The target was a thioredoxin domain-containing protein from Streptomycetaceae, or possibly a single domain of that protein.

Target sequence: MAAVGVHHPKEDAEFDFVLAHVGGPVLAYFWGVWAAACKDLEPVVKDVAREYAGRVAVVRTDIVRCPAATKRYEVLGAPTFVLIRDGEAVATTTEATDGAGVRAFLDAHL

Its site was built mostly from loops, which carried Val33, Trp34, Ile63, Val64, Arg65, Val75, Leu76 and Gly77, while Pro67 and Thr70 lay in helical structure. A 63-residue minibinder faced this surface with two helices and the loop between them.

Starting binder: SNHFTEKELTFIFNLTIYINIKEFLEKLKENKKKVSKETIKEVEEALEKQKEITIKSLEEVLQ

In silico complex, binder last:
């Protein structure tokens, strides 16, 4: 069974560890408890992580537990998806609110 | 070394989250062109809820 690639860093040190040890691009999914749209995205993000295994690692990042990551990638709301290569944001979207949107974002930028 | 009780660690964690929400909110208010009033309101409500949680955890330490 292919590993599910959703990483759940508890705070910034774990976020940094995942970025440093993943050998490829990262989809950082920034979420917040106040954002109802994130609830609907939870199963979507799991499905995307399985579908894109080996092509991107998905990192589910809590905006308030990871304030340095949130600041670094200039996140101003939830949900926000950031595609990261070598520590640098190569694309960002706040418009991906369903599975089709997330997949379109990945297909356009991978 | 371990200098804090579990109740104190809970309070410190809750206070940290409160501060992080407050700083995020300040950032949103500095960027109103990019951020909806609805988002700002939602984060303000989250801050108030976290304030209550933090105060309650402090009360547990002070019992």
């Amino acid at each position: 069974m292919a590993a599910v690639g959703v990483h759940h860093p508890k705070e910034d040190a774990e976020f940094d560890f995942v970025l440093a040890h993943v050998g490829g691009p990262v989809l950082a999914y920034f979420w917040g408890v106040w954002a109802a749209a994130c609830k609907d995205l939870e199963p979507v993000v799991k499905d995307v992580a399985r579908e894109y295994a080996g092509r991107v690692a998905v990192v589910r990042t809590d905006i308030v537990r990871c304030p340095a990551a949130t600041k670094r990638y200039e996140v101003l709301g939830a949900p926000t998806f950031v595609l990261i290569r070598d520590g640098e944001a190569v694309a960002t979207t706040t418009e991906a609110t369903d599975g089709a949107g997330v997949r379109a974002f990945l297909d356009a930028h991978l | 070394s371990n200098h804090f009780t579990e109740k104190e660690l809970t309070f410190i964690f809750n206070l940290t989250i409160y501060i992080n929400i407050k700083e995020f909110l300040e950032k949103l208010k500095e960027n109103k062109k990019k951020v909806s009033k609805e988002t700002i309101k939602e984060v303000e409500e989250a801050l108030e809820k976290q304030k209550e949680i933090t105060i309650k955890s402090l009360e547990e330490v002070l019992q």

Every structure and every effect on binding described here was computed, not measured. Each round mutated the best design so far, called the template, and was judged against it. Mutations are always in the binder.

## Round 1: N20Q and E42R

Asn20, in the first helix, hydrogen-bonded to the backbone of the target's Val64 and packed against Val64 and Pro67. Glu42, in the second helix, lay against the target's Trp34. Predicted binding was greatly reduced, and the starting design remained the template. The binder adopted a different pose, with Gln20 bonded to the backbone of Leu76 and Arg42 only grazing Val33. Either mutation could have caused the shift.

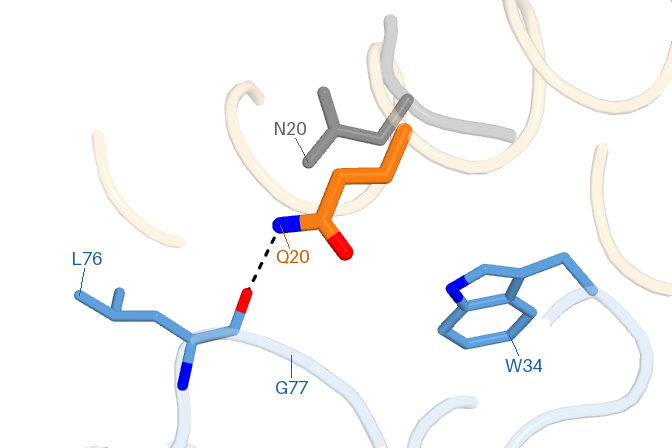
N20Q near the target's Trp34, Leu76 and Gly77, the old binder overlaid on the new pose, with the old side chain gray, the new one orange and target residues blue. These views use one predicted model apiece and draw its polar contacts as dashes; the text counts only contacts that most of the models share.

## Round 2: E42K

This mutation reversed the charge of the glutamate beside the target's Trp34. It was predicted to impair binding severely and was dropped. No reliable pose emerged. Together with round 1, this suggested that a positive charge was unwelcome here, although the contacts did not show why.

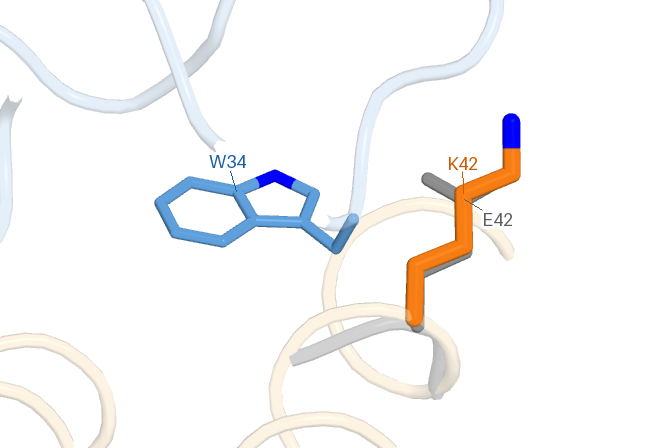
E42K beside the target's Trp34, overlaid on the template's pose.

## Round 3: N31K and K34S

Asn31 and Lys34, both in the binder's loop, rested on the target's Leu76. Predicted binding fell sharply, and neither mutation was kept. The variant could not be placed with confidence. Serine may have been too short to cover the leucine, but its effect could not be separated from that of Lys31.

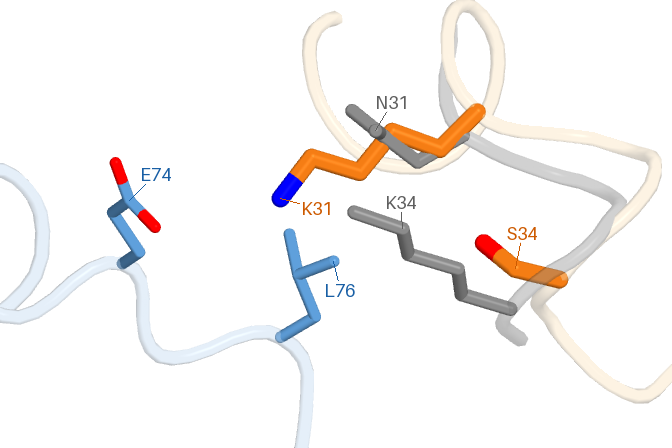
N31K and K34S near the target's Glu74 and Leu76, overlaid on the template's pose.

## Round 4: K27M

Lys27, late in the first helix, also lay against the target's Leu76. Methionine was predicted to improve binding, and this variant became the template. Met27 kept the Leu76 contact and reached the target's Lys71. It probably offered the leucine a better hydrophobic partner while removing a positive charge from the vicinity of another lysine.

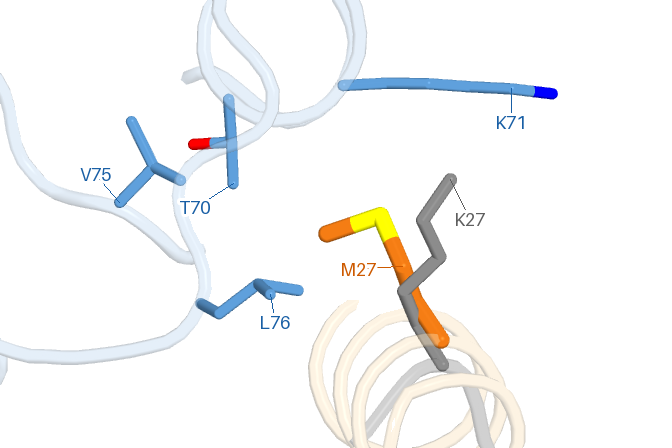
K27M with the target's Thr70, Lys71, Val75 and Leu76.

## Round 5: N31E

The loop's Asn31, a neighbor of the target's Leu76, was now changed alone. The result was a large reduction in predicted binding, and asparagine stayed. Glu31 still touched Leu76, so the contacts left the loss unexplained. Asparagine often supports the turn at a helix end, a role that longer side chains may have filled poorly.

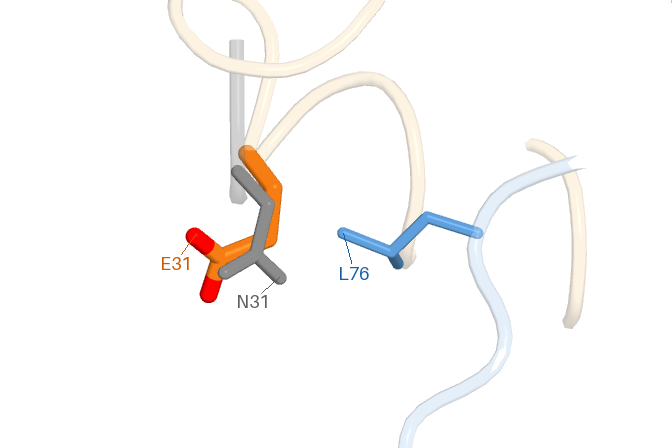
N31E beside the target's Leu76.

## Round 6: F13D and A46E

In the template, Phe13 of the first helix packed against the target's Arg65, while Ala46 of the second only brushed Trp34. Predicted binding was improved, and both mutations joined Met27 in the template. Asp13 formed a salt bridge with Arg65, and Glu46 reached both Val33 and Trp34. Charge pairing and wider coverage were both plausible gains, but neither mutation was tested alone.

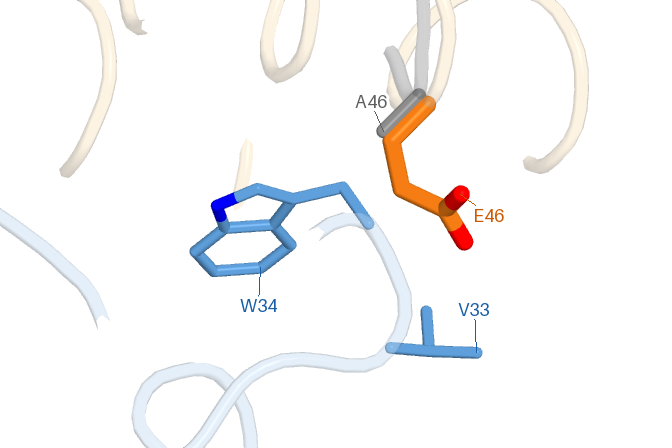
A46E with the target's Val33 and Trp34.

## Round 7: E46D

Glu46, which spanned the target's Val33 and Trp34, was shortened by one methylene. The change was predicted to impair binding and was not adopted. Asp46 kept Trp34 but lost Val33. Since the charge was the same, reach probably mattered, as may aspartate's weaker tendency to form helices.

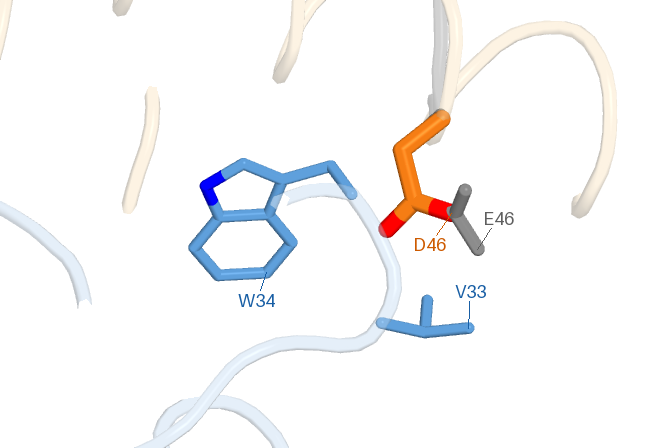
E46D with the target's Val33 and Trp34.

## Round 8: V35Y and V43Y

Val35 in the loop touched the target's Leu76, and Val43 in the second helix touched Trp34. With tyrosine at both, predicted binding was much reduced, so the valines remained. No dependable pose was found. One or both rings may have been too bulky for spaces that had held valine.

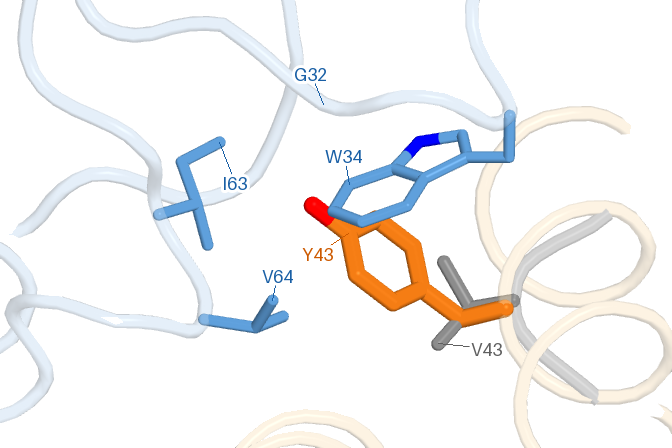
V43Y near the target's Trp34, Ile63 and Val64, overlaid on the template's pose.

## Round 9: F24M

Phe24, in the first helix, lay at the center of the interface, touching the target's Trp34, Ile63, Thr70 and Leu76. Methionine was predicted to impair binding heavily and was discarded. The pose became uncertain. A flexible chain, though hydrophobic, probably could not fill this space as the flat, rigid phenyl ring had.

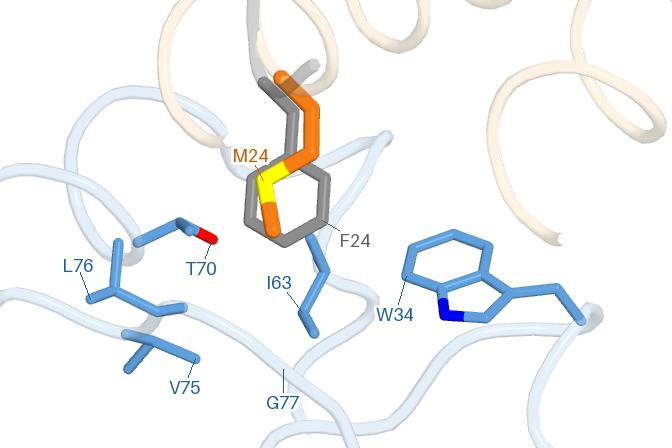
F24M among the target's Trp34, Ile63, Thr70 and Leu76.

## Round 10: I17V

Ile17, in the first helix, rested against the target's Arg65. Trimming it to valine left predicted binding essentially unchanged, and the template kept isoleucine. Val17 made the same contact, so the extra methyl group apparently contributed little.

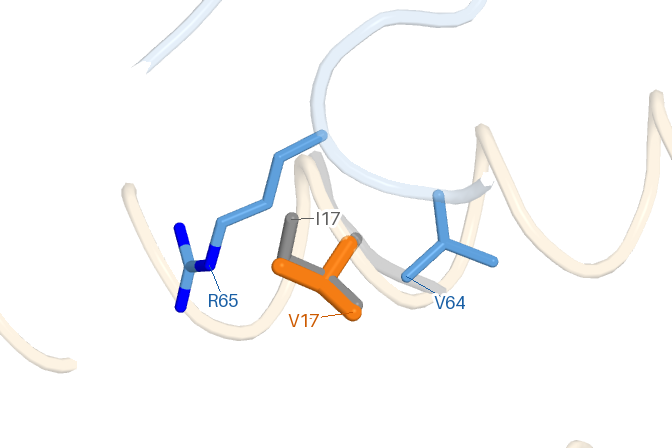
I17V with the target's Val64 and Arg65.

## Round 11: F24W and L28V

Phe24 sat among the target's Trp34, Ile63, Thr70 and Leu76, and Leu28, one helical turn away, also touched Leu76. Predicted binding dropped steeply, and the pair was set aside. Yet Val28 still met Leu76, and Trp24 retained the ring's partners, added Gly77 and hydrogen-bonded to the backbone of Val75. These contacts did not account for the loss.

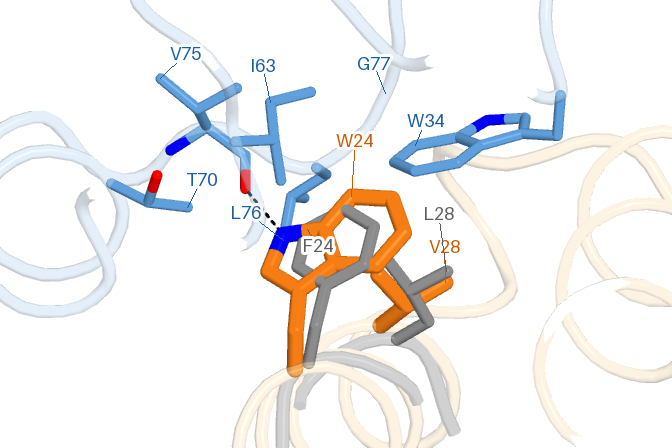
F24W and L28V with the target's Trp34, Val75, Leu76 and Gly77.

## Round 12: N20Y

Tyrosine replaced the asparagine that bonded to the backbone of the target's Val64 and packed against Val64 and Pro67. Predicted binding was reduced, so Asn20 stayed. Tyr20 preserved the packing but not the hydrogen bond, and the binder's Glu46 lost contact with Trp34. The ring apparently could not make up for a well-placed amide.

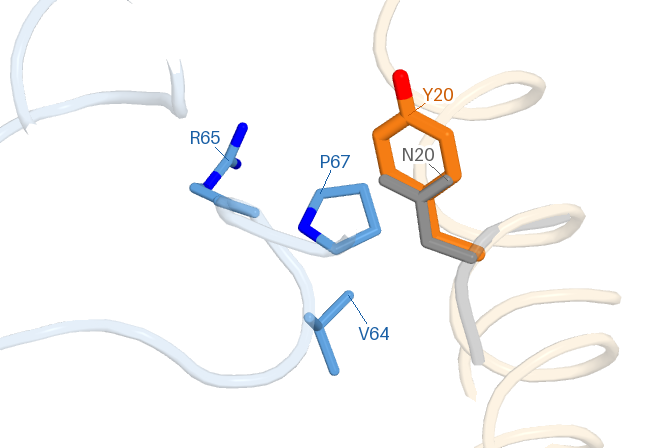
N20Y with the target's Val64, Arg65 and Pro67.

## Round 13: I17L

Ile17, beside the target's Arg65, was exchanged for its isomer. There was no appreciable change in predicted binding, and the template stood. Leu17 touched Val64 as well as Arg65. As with valine, the exact shape of the aliphatic side chain seemed to matter little here.

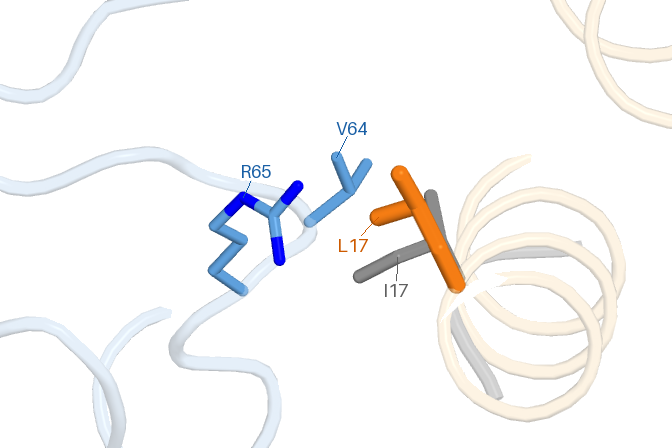
I17L with the target's Val64 and Arg65.

## Round 14: F24W

Phe24, in contact with the target's Trp34, Ile63, Thr70 and Leu76, was enlarged without a second mutation. Tryptophan was predicted to impair binding and was not retained. It again added Gly77 and the bond to the Val75 backbone, but the binder's Glu42 and Val43 lost Trp34, and Glu46 lost Val33. The larger ring probably pushed the second helix away from the target. The loss was smaller than in round 11, implying that L28V had carried its own cost there.

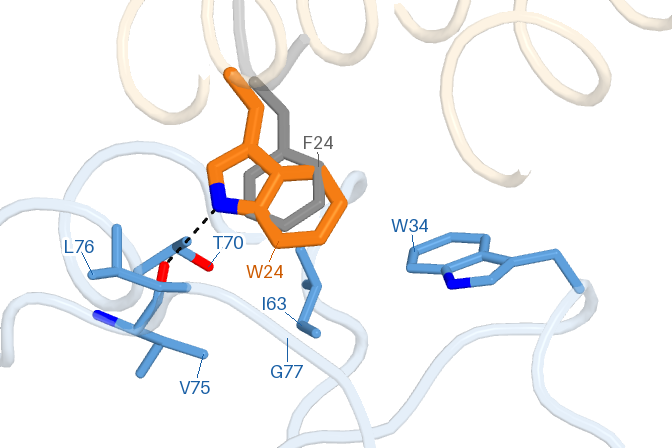
F24W with the target's Trp34, Val75, Leu76 and Gly77.

## Round 15: L28I and N31Y

Leu28 and Asn31 both bordered the target's Leu76. Together these mutations reduced predicted binding, and the template kept its own residues. Ile28 and Tyr31 each still touched Leu76, but the binder's Met27 no longer did. Either may have disturbed the fit of the cluster around that leucine.

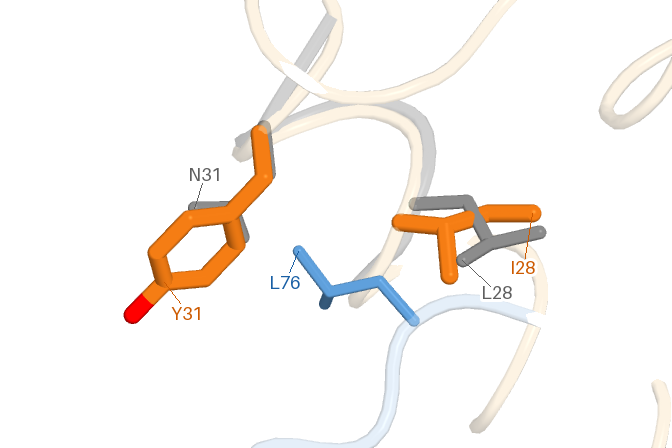
L28I and N31Y around the target's Leu76.

## Round 16: L28F and V43A

Leu28, against the target's Leu76, was enlarged, while Val43, against Trp34, was shrunk. The combination was predicted to impair binding greatly and was abandoned. It yielded no trustworthy pose. Crowding at the first position, a gap at the second, or both could have been responsible.

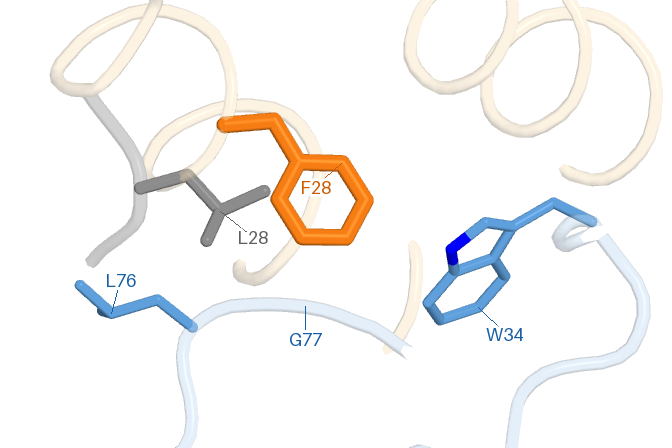
L28F near the target's Trp34, Leu76 and Gly77.

## Round 17: E46P

Proline replaced the glutamate that touched the target's Val33 and Trp34. A large fall in predicted binding followed, and Glu46 remained. Pro46 met only Trp34, which the binder's Glu42 no longer reached. Proline is short and lacks a backbone NH, so it probably gave up reach and distorted the helix as well.

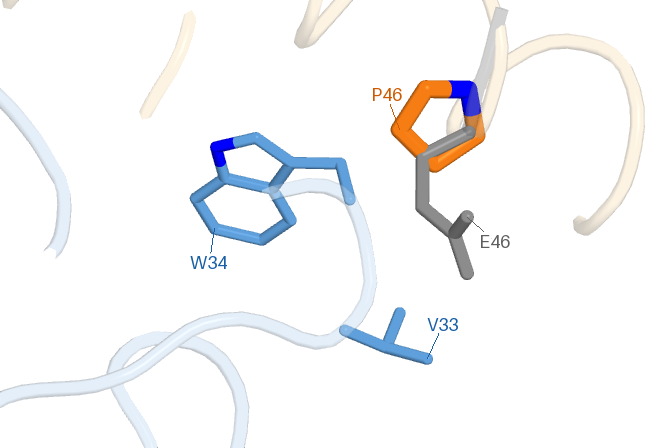
E46P with the target's Val33 and Trp34.

## Round 18: N20D

Asn20, bonded to the backbone of the target's Val64 and packed against Val64 and Pro67, became the similarly shaped aspartate. Predicted binding was sharply reduced, and the mutation was rejected. Asp20 touched Val64 but lost both the hydrogen bond and Pro67. A carboxylate cannot donate to a backbone carbonyl, as the amide probably did. All three replacements tried here lost that bond.

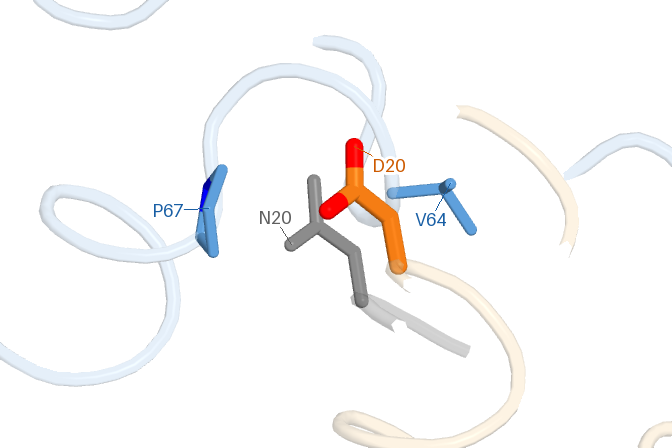
N20D with the target's Val64 and Pro67.

## The resulting design

The best design came from round 6 and carried F13D, K27M and A46E. Its predicted binding was greatly improved over the start, and its interface was modelled with confidence. Met27 touched Leu76 in this model, though no longer Lys71.

Final binder: SNHFTEKELTFIDNLTIYINIKEFLEMLKENKKKVSKETIKEVEEELEKQKEITIKSLEEVLQ

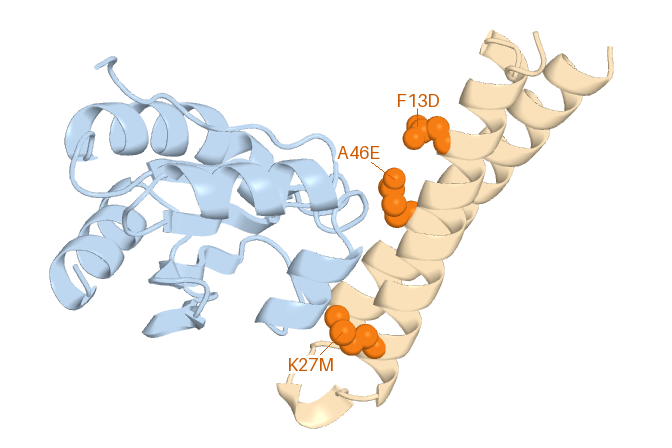
The whole final complex, with the target pale blue, the binder pale orange and the side chains that differ from the start as orange spheres.

## What the target wanted

The predictions favored a phenyl ring at binder position 24, set among the target's Trp34, Ile63, Thr70 and Leu76, and asparagine at 20, bonded to the Val64 backbone. Around the target's Leu76 they favored methionine over lysine at 27 and asparagine at 31. Leu28, Lys34, Val35 and Val43 of the binder appeared best left alone, though they were changed only in paired mutations. Beside the target's Trp34, glutamate was preferred at both 42 and 46, the latter long enough to reach Val33. Aspartate at 13 paired with the target's Arg65, although its predicted benefit was not separated from that of Glu46. Position 17 accepted isoleucine, valine or leucine.

The predictions argued against methionine or tryptophan at 24, losing the backbone bond at 20, glutamate at 31, a positive charge at 42, and aspartate or proline at 46. Extra local contacts were not favored when they came at the expense of the second helix's hold on the target's Trp34.